The target is a DUF5082 domain-containing protein from Lactobacillales.

Target sequence: MSNSENILLEMREIKIKKERMQDYVTQLNTKHISSKHVREDRDTTKMSGKKYDEQHEATKTIITTCVDKVKAEKEHAVHELNKKIMAYDVKLLTLGANYGLAVLAEEAEKSKNKEK

Starting nanobody, numbered sequentially along the chain: QVQLVESGGGLVQAGGSLRLSCAASGFTISDATLYWYRQAPGKEREWVAAILSDSGVTEYADSVKGRFTISRDNAKNTVYLQMNSLKPEDTAVYYCYVLGDRPYWGQGTQVTVSA

A model of the two together, with the target as the first chain:
């Protein structure tokens, strides 16, 4: 396989990986993450007073903390995916430049051989 | 049918500036990565600059970094190379190149930088 053919194959592989990362970013950005409402108006249990209120607030805190952590993880994943997409873009630029030179060199070799 | 036509070359004194244009037809430049190459007499063709279609990421050869700027105008389907602080070593035929389904080259425009 020629040098230009090898470069072209590598470019195709990188383009596929980039498109997968873009799709993941799109999927992540279309998901909404929000706190569920904690039911504060539930029928009275026989639990009352300070202990009930403290347990209810602890539950709300746990739920809110989990939602915030999931949001932070999503934002981090999108950030890391976008960094990879940019790195793929730079590599595609470099490979495309090298491909153009490889094709020129191969055509020049064909012309030399034809002269002989 | 893909076609690339370079223009804007000419004779300029060292330290001067030129802006090259590459008018494209048969494809939309926003869908492709475009490159500038140059070839001095008796030398191999060398890469100068590139611009990605979507992100607009640019890269430059070390020999022109800081002096040349690649840009595009999607409405005119045209890519530009702004060349500043020109040196006699920049004397070459400048080619526009696009990689579509296959490689496409323009016919080139001559740039001559006098001392």
């Amino acid at each position: 396989m020629s040098n230009s053919e090898n470069i072209l194959l590598e470019m195709r592989e990188i383009k596929i990986k980039k498109e997968r990362m873009q799709d993941y970013v799109t999927q992540l950005n279309t998901k909404h993450i929000s706190s569920k409402h904690v039911r504060e108006d539930r029928d009275t249990t026989k639990m009352s007073g300070k202990k009930y209120d403290e347990q209810h607030e602890a539950t709300k805190t746990i739920i809110t903390t989990c939602v915030d952590k999931v949001k932070a993880e999503k934002e981090h994943a999108v950030h890391e995916l976008n960094k990879k997409i940019m790195a793929y873009d730079v590599k595609l630029l470099t490979l495309g430049a090298n491909y153009g030179l490889a094709v020129l060199a191969e055509e020049a070799e064909k012309s030399k051989n034809k002269e002989k | 049918q893909v076609q690339l036509v370079e223009s804007g070359g000419g004779l300029v004194q060292a330290g001067g500036s030129l802006r090259l244009s590459c008018a494209a037809s048969g494809f939309t430049i926003s869908d492709a990565t475009l490159y500038w190459y140059r070839q001095a007499p008796g030398k191999e063709r060398e890469w100068v600059a590139a611009i990605l279609s979507d992100s607009g990421v640019t890269e430059y050869a070390d020999s022109v970094k800081g002096r040349f700027t690649i840009s595009r105008d999607n409405a005119k389907n045209t890519v530009y190379l702004q060349m500043n602080s020109l040196k006699p070593e920049d004397t070459a035929v400048y080619y526009c190149y696009v990689l579509g389904d296959r490689p496409y080259w323009g016919q080139g425009t001559q740039v001559t930088v006098s001392a």

The structures here are computed, and so is each effect, which reflects how a structure prediction model judges the interface; no experiment has confirmed any of them.

The first mutant carries two mutations, T33L in CDR1 and L52N in CDR2. In the starting design, T33 makes only slight contact with the target's L93, while L52 lies against D89 and L93. The mutant is much more likely to bind, by the model, and becomes the best design so far, so both mutations are carried forward. L33 now rests against L93, and N52 keeps its contact with that residue but not with D89. Nearby, the binder's S55 gains a hydrogen bond to D89, while E59 shifts from L93 to V90. A likely reason is that leucine offers L93 a larger nonpolar surface than threonine does, though the two mutations are not separated.

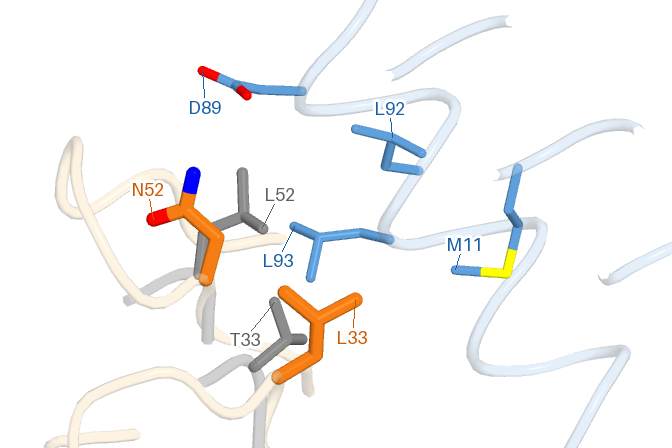
Mutations T33L and L52N, with the old side chains in gray, the new ones in orange and target residues including D89 and L93 in blue. The close-ups each come from a single predicted structure, whose polar contacts are dashed; only those that persist from model to model count as bonds in the text.

The next mutant pairs Y35W in CDR1 with Y97R in CDR3. Y35 sits against the target's L93, G96 and A97, and its side chain hydrogen-bonds to the backbone of L93 and A97. Y97 lies against G100, with side-chain hydrogen bonds to the backbone of G96 and G100. A large predicted loss follows, and neither mutation is kept. The model no longer settles on a reliable placement for the nanobody, so new contacts cannot be read. Tryptophan is bulkier than tyrosine, and arginine brings a positive charge; either change may be hard to accommodate here, but the pair does not show which matters more.

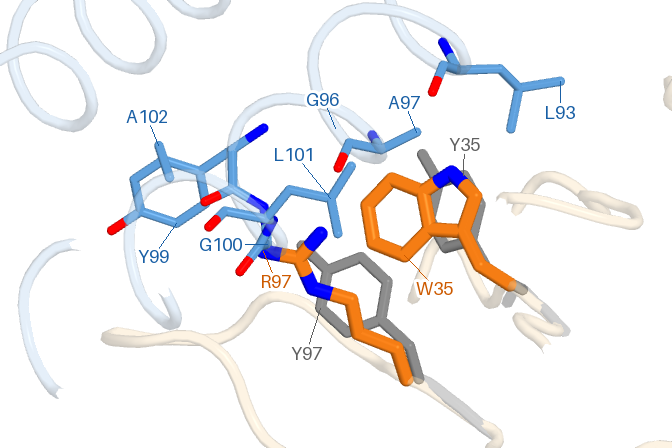
Mutations Y35W and Y97R laid onto the earlier design's pose, near target residues L93, G96, A97 and G100.

In CDR2, the mutations D54K and S55D change two neighboring residues. D54 forms a salt bridge with the target's K18, although it also sits near the like-charged D89. S55 hydrogen-bonds to D89. This mutant is less likely to bind, by the model, and the best design so far stays as it was. K54 has no steady contact with the target, and D55 places a negative charge near D89 where there was a hydrogen bond. The binder's L33, N52 and V57 also lose their contacts with L93. Charge offers a plausible explanation: one mutation gives up an attraction to K18, and the other adds a repulsion at D89.

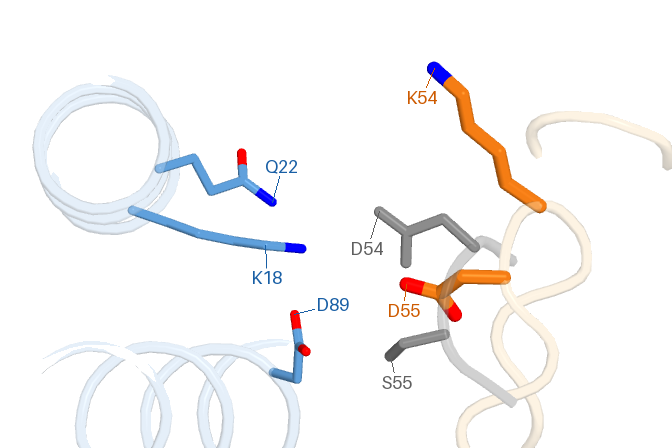
Mutations D54K and S55D beside target residues K18 and D89.

Another mutant combines Y35R in CDR1 with A50W in CDR2. Y35 has the contacts already described with L93, G96 and A97, and the small A50 touches L93. Together the mutations are expected to hurt badly, and both are dropped. Once more the model gives no dependable placement from which to read new contacts. Arginine puts a charge where an aromatic ring lay against largely nonpolar residues, and tryptophan is far larger than alanine. Either could disturb this region, and the result cannot be assigned to one of them.

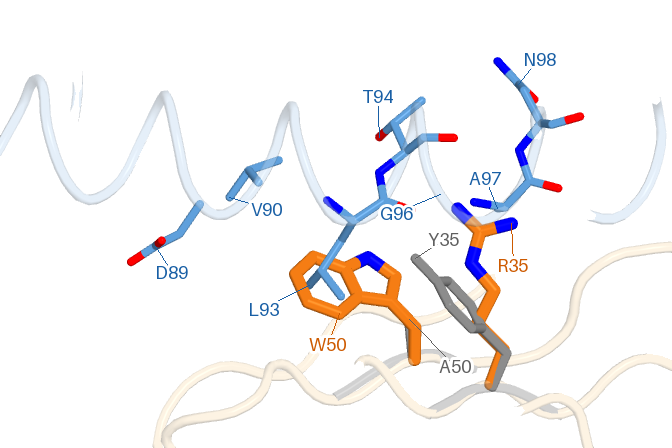
Mutations Y35R and A50W laid onto the earlier design's pose, near target residues L93, G96 and A97.

The mutations S30T, in CDR1, and D54E, in CDR2, are both conservative. S30 has no steady contact with the target, whereas D54 holds its salt bridge with K18 and lies close to D89. The model sees no clear change, and the best design so far keeps S30 and D54. T30 remains without steady contact, and E54 reproduces both the salt bridge with K18 and the closeness to D89. Glutamate carries the same charge as aspartate on a slightly longer side chain, which probably explains why so little changes.

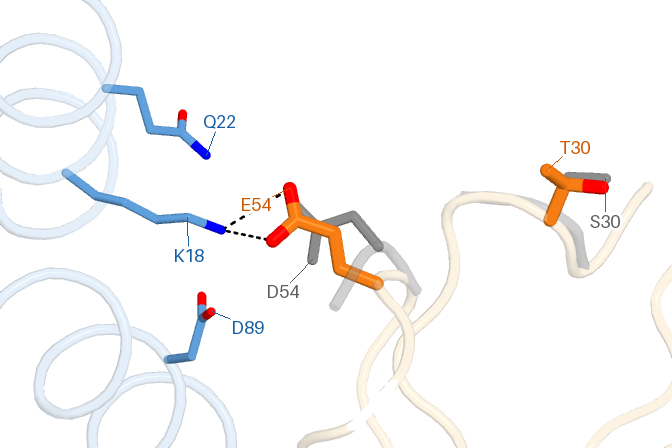
Mutations S30T and D54E, with target residues K18 and D89 nearby.

Next come N52K in CDR2 and Y97L in CDR3. N52 rests against the target's L93; Y97 lies against G100 and hydrogen-bonds through its side chain to the backbone of G96 and G100. Binding is predicted to be about as likely as before, so neither mutation is adopted. K52 reaches both D89 and L93 but brings its positive charge near K18, and the salt bridge between D54 and K18 disappears. L97 retains only a slight contact with G100, since leucine cannot make tyrosine's side-chain hydrogen bonds. The added and lost contacts may offset one another, though the contacts alone do not prove it.

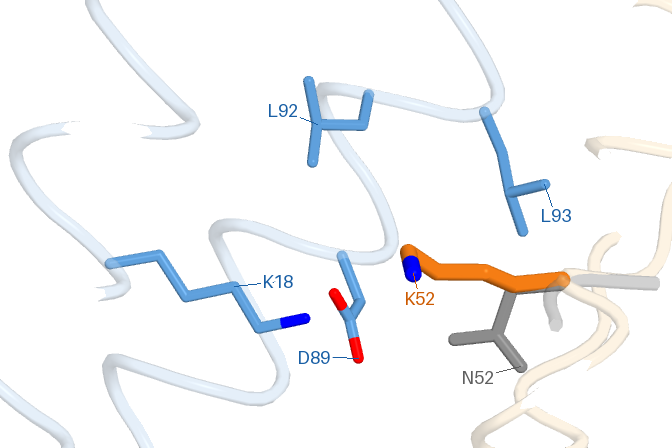
Mutation N52K near target residues K18, D89 and L93.

Two adjacent CDR2 residues change in the mutant with A50P and I51Q. A50 sits against L93, and I51 touches the same target residue only lightly. The prediction is a loss, and the best design so far is unchanged. P50 and Q51 each have only slight contact with L93. L33 loses its own contact with L93, and E59 loses V90, although W105 gains a side-chain hydrogen bond to the backbone of G100. Proline restricts the backbone and glutamine is more polar than isoleucine, so either mutation could weaken the nonpolar contact around L93.

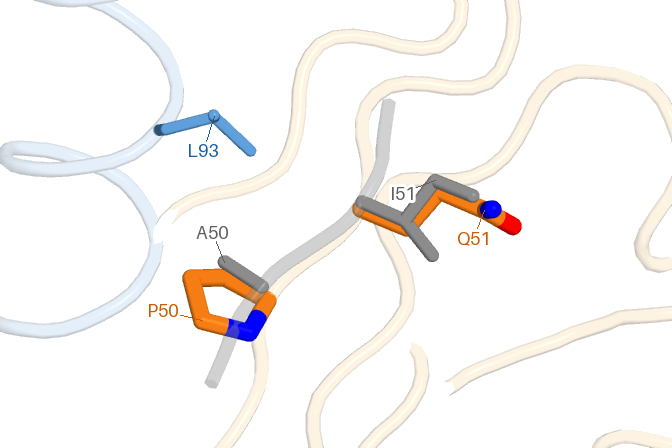
Mutations A50P and I51Q beside target residue L93.

The mutations N52Q and Y97V return to two positions already examined. N52 contacts L93, while Y97 covers G100 and holds the backbone of G96 and G100 with its side chain. The mutant is neither clearly more nor clearly less likely to bind, by the model, and it does not replace the best design so far. Q52 has slight contacts with K18, D89 and L93, and V97 has no steady contact at all. D54 loses its salt bridge with K18 but also its closeness to the like-charged D89, and P103 comes to rest against G100. That new contact may partly make up for the missing tyrosine.

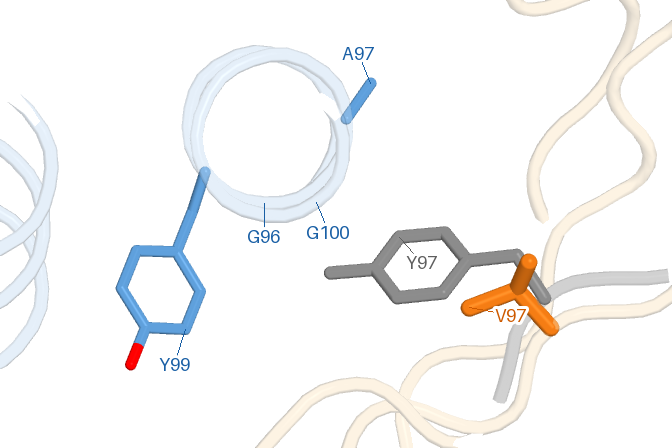
Mutation Y97V near target residues G96 and G100.

A further mutant joins L33Q in CDR1 to Y97E in CDR3. L33 rests against the target's L93, and Y97 has its contact with G100 and its hydrogen bonds to the backbone of G96 and G100. Again there is no clear predicted change, and L33 and Y97 stay in the best design so far. Q33 still lies against L93, and its side chain adds a hydrogen bond to the backbone of L92. E97 touches G100 only slightly. Elsewhere, Y35 loses its hydrogen bond to the backbone of A97, and Y37 loses its contact with the same residue. Glutamine's ability to form a hydrogen bond may help compensate for those losses.

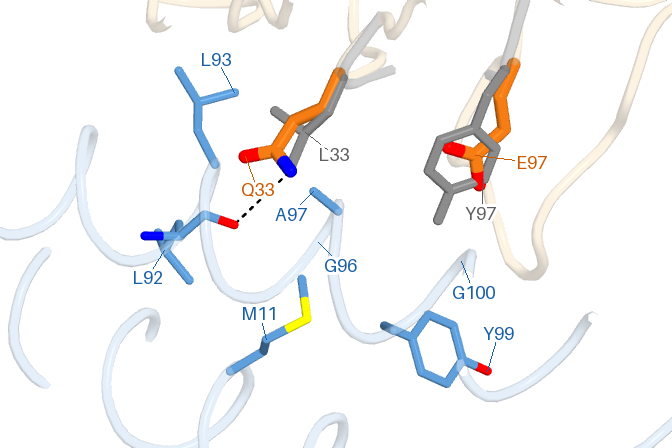
Mutations L33Q and Y97E, with target residues L92, L93 and G100.

In CDR1, L33P and Y35F are tried together. L33 contacts L93; Y35 lies against L93, G96 and A97 and hydrogen-bonds to the backbone of L93 and A97. The pair is expected to hurt, though less severely than the earlier mutants that changed Y35, and the best design so far stands. P33 keeps only a slight contact with L93. F35 still covers L93, G96 and A97 but makes no hydrogen bond, and L99 loses its contact with G96. Phenylalanine preserves the aromatic ring but lacks tyrosine's hydroxyl, a likely contributor to the loss, although L33P may contribute as well.

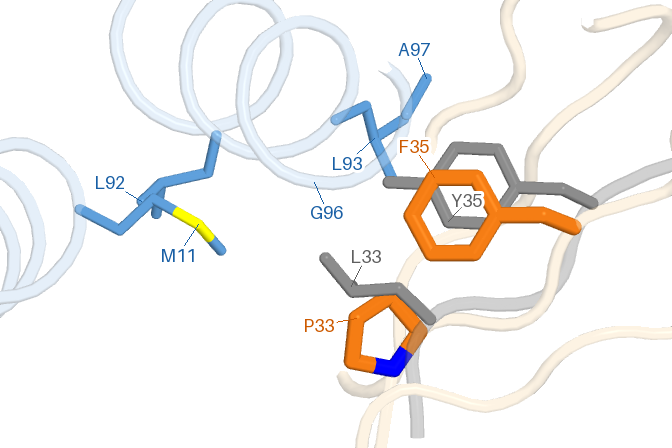
Mutations L33P and Y35F near target residues L93, G96 and A97.

The next mutations are I51Y in CDR2 and P103I in CDR3. I51 brushes L93, and P103 lies against the target's Y99 and V103. Predicted binding stays about level, so I51 and P103 remain. Y51 touches L93 as lightly as isoleucine did, and I103 keeps both of proline's contacts. S55 gains contact with D89 and E59 with L93, while V57 loses L93. Isoleucine, like proline, is nonpolar, which fits its continued contact with Y99 and V103.

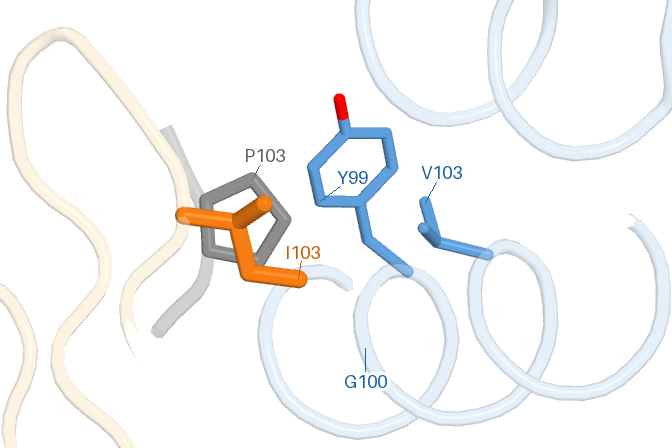
Mutation P103I beside target residues Y99 and V103.

Two CDR3 residues change in the mutant with D101T and P103E. D101 has no steady contact with the target, and P103 lies against Y99 and V103. The model predicts a gain, so this mutant becomes the best design so far and both mutations are carried forward. T101 still has no steady contact, and E103 touches Y99 and V103 only slightly. Y97 also loses its side-chain hydrogen bonds to the backbone of G96 and G100. The listed contacts have thinned, so they do not explain the improvement, and the two mutations cannot be credited separately.

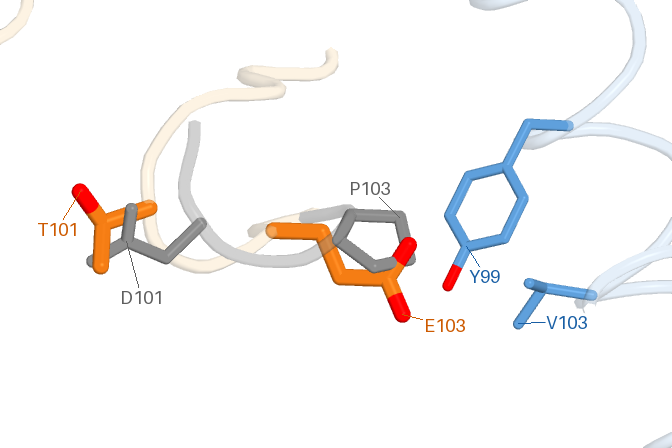
Mutations D101T and P103E near target residues Y99 and V103.

The best design so far is next given S55L in CDR2 and L99V in CDR3. S55 hydrogen-bonds to D89, while L99 lies against G96 and Y99. This mutant is far less likely to bind, by the model, and both mutations are set aside. L55 touches D89 only slightly and cannot replace the hydrogen bond, although N52 now forms one with D89. V99 has slight contacts with M11 and G96 and no longer reaches Y99. A nonpolar side chain is a poor match for the charged D89, and valine is smaller than leucine; both changes may contribute.

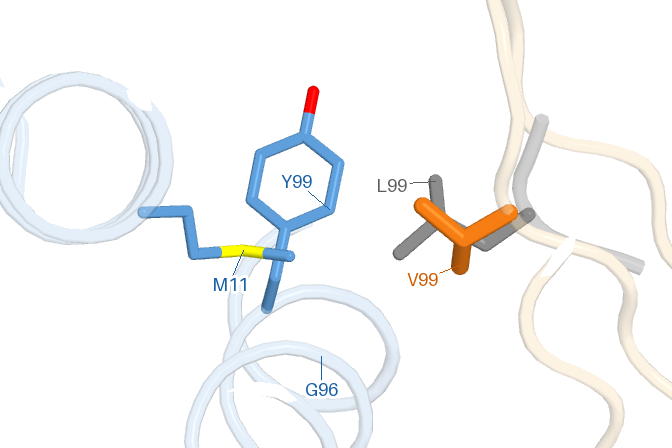
Mutation L99V, with target residues M11, G96 and Y99.

The mutant with L33F and E103P alters CDR1 and returns position 103 to its original proline. L33 rests against L93, and E103 has only slight contact with Y99 and V103. The prediction is a loss, so L33 and E103 are retained. Yet F33 lies against M11, L92 and L93, P103 regains its fuller contact with Y99 and V103, and Y97 recovers its hydrogen bonds to the backbone of G96 and G100. Among the changes, only the lost contact between A50 and L93 points toward the result. The contacts as a whole do not explain it; phenylalanine's extra bulk is one possible cause.

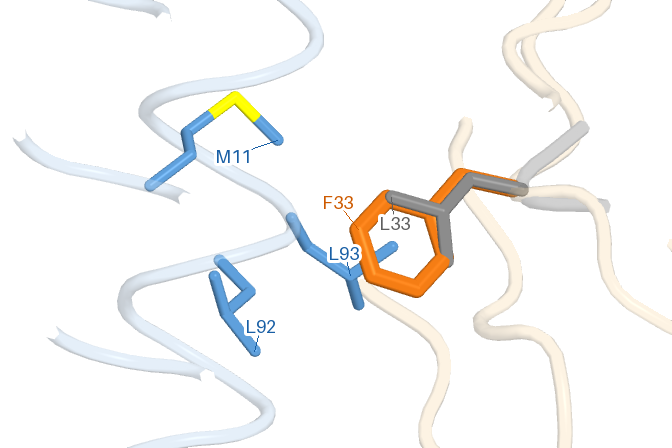
Mutation L33F near target residues M11, L92 and L93.

E59P in CDR2 is paired with L99I in CDR3. E59 lies against the target's V90, and L99 against G96 and Y99. The mutant is less likely to bind, by the model, and the best design so far does not change. P59 moves its contact from V90 to L93, while I99 keeps G96 but loses Y99. Isoleucine has leucine's size and nonpolar character but a different shape, which may suit Y99 less well. The effect of E59P remains entangled with that change.

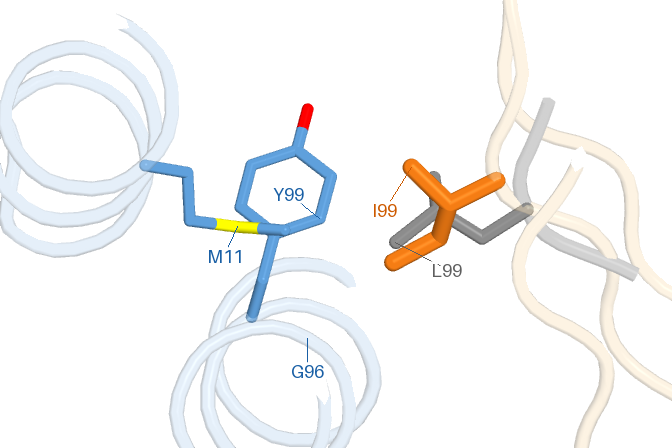
Mutation L99I beside target residues G96 and Y99.

Y35V, in CDR1, is tried with Y97S, in CDR3. Y35 still lies against L93, G96 and A97 and hydrogen-bonds to the backbone of L93 and A97; Y97 now only rests against G100. A large predicted loss results, and both tyrosines are kept. The model cannot place this mutant reliably, so it offers no trustworthy new contacts. Valine has neither tyrosine's aromatic ring nor its hydroxyl, which probably matters at position 35, but the mutant does not isolate that mutation from Y97S.

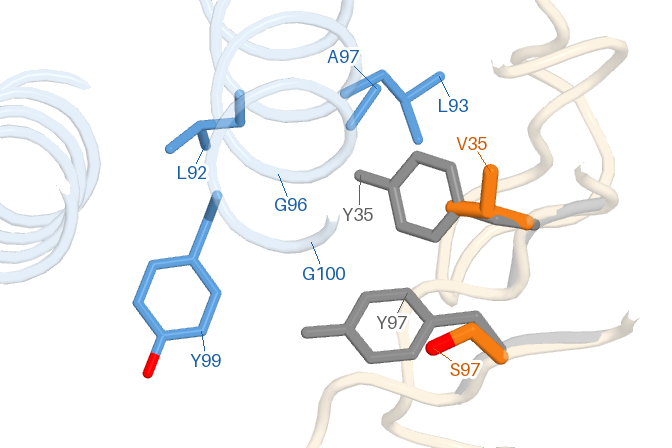
Mutations Y35V and Y97S laid onto the earlier design's pose, near target residues L93, G96, A97 and G100.

The mutations I51S and S55T both fall in CDR2. I51 has a slight contact with L93, and S55 hydrogen-bonds to D89. Together they are expected to hurt, and the best design so far remains in place. S51 still touches L93 lightly, T55 keeps the hydrogen bond and lies more fully against D89, and N52 gains a hydrogen bond to D89. These contacts do not account for the loss. Replacing isoleucine with a small polar residue may be part of it, but that is only an inference.

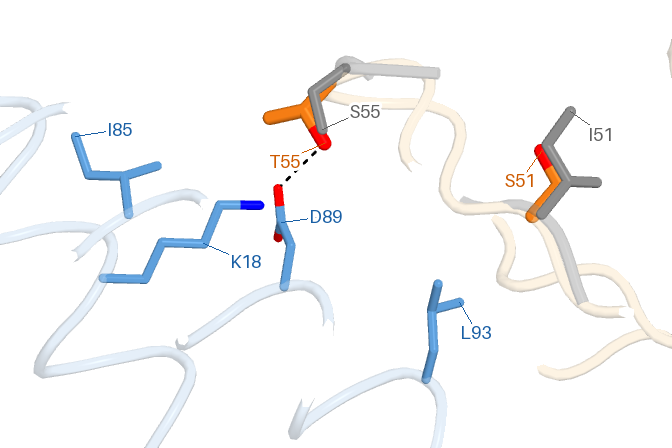
Mutations I51S and S55T near target residues D89 and L93.

The overall best is therefore the mutant that combines T33L and L52N with D101T and P103E. It is much more likely to bind than the starting design, by the model, which has moderate confidence in the interface.

Final sequence: QVQLVESGGGLVQAGGSLRLSCAASGFTISDALLYWYRQAPGKEREWVAAINSDSGVTEYADSVKGRFTISRDNAKNTVYLQMNSLKPEDTAVYYCYVLGTREYWGQGTQVTVSA

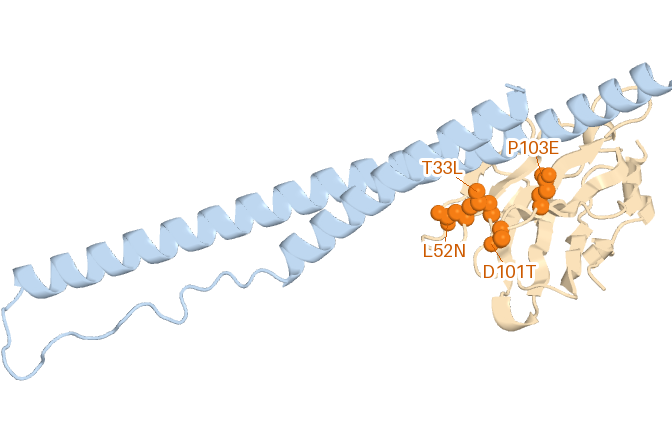
The whole final complex, with the target in pale blue, the binder in pale orange and the side chains that differ from the start shown as orange spheres.

What this target appears to want is a nonpolar, closely fitted surface around L93, G96 and A97, with polar groups placed to meet K18 and D89. The predictions most consistently favor tyrosine at binder position 35, which combines an aromatic ring with side-chain hydrogen bonds to the target's backbone. Tryptophan, arginine and valine there all accompany large losses, and phenylalanine a smaller one, though always beside another mutation.

Around L93, the predictions favor leucine at position 33. Glutamine there comes with no clear change, while proline and phenylalanine appear only in weaker mutants. Alanine is the safer choice at 50, where proline and tryptophan both accompany losses. At 51, isoleucine or tyrosine looks safer than glutamine or serine. Position 52 is more forgiving: asparagine is part of a large gain, and lysine or glutamine brings no clear change.

Near K18 and D89, an acidic side chain suits position 54, and serine is favored at 55. Lysine at 54 and aspartate at 55 together are best avoided, as is leucine at 55, though no mutant isolates any of these. Glutamate at 59 is also the safer choice, since proline there was tested only in a losing pair.

In CDR3, leucine at 99 is favored over valine and isoleucine, again with some doubt because each came with a partner. Position 97 tolerates leucine, valine or glutamate without a clear change, so tyrosine's hydrogen bonds there seem dispensable. Threonine at 101 and glutamate at 103 are favored as a pair, for reasons the contacts do not reveal. That is a useful caution: more contacts do not always mean a better prediction.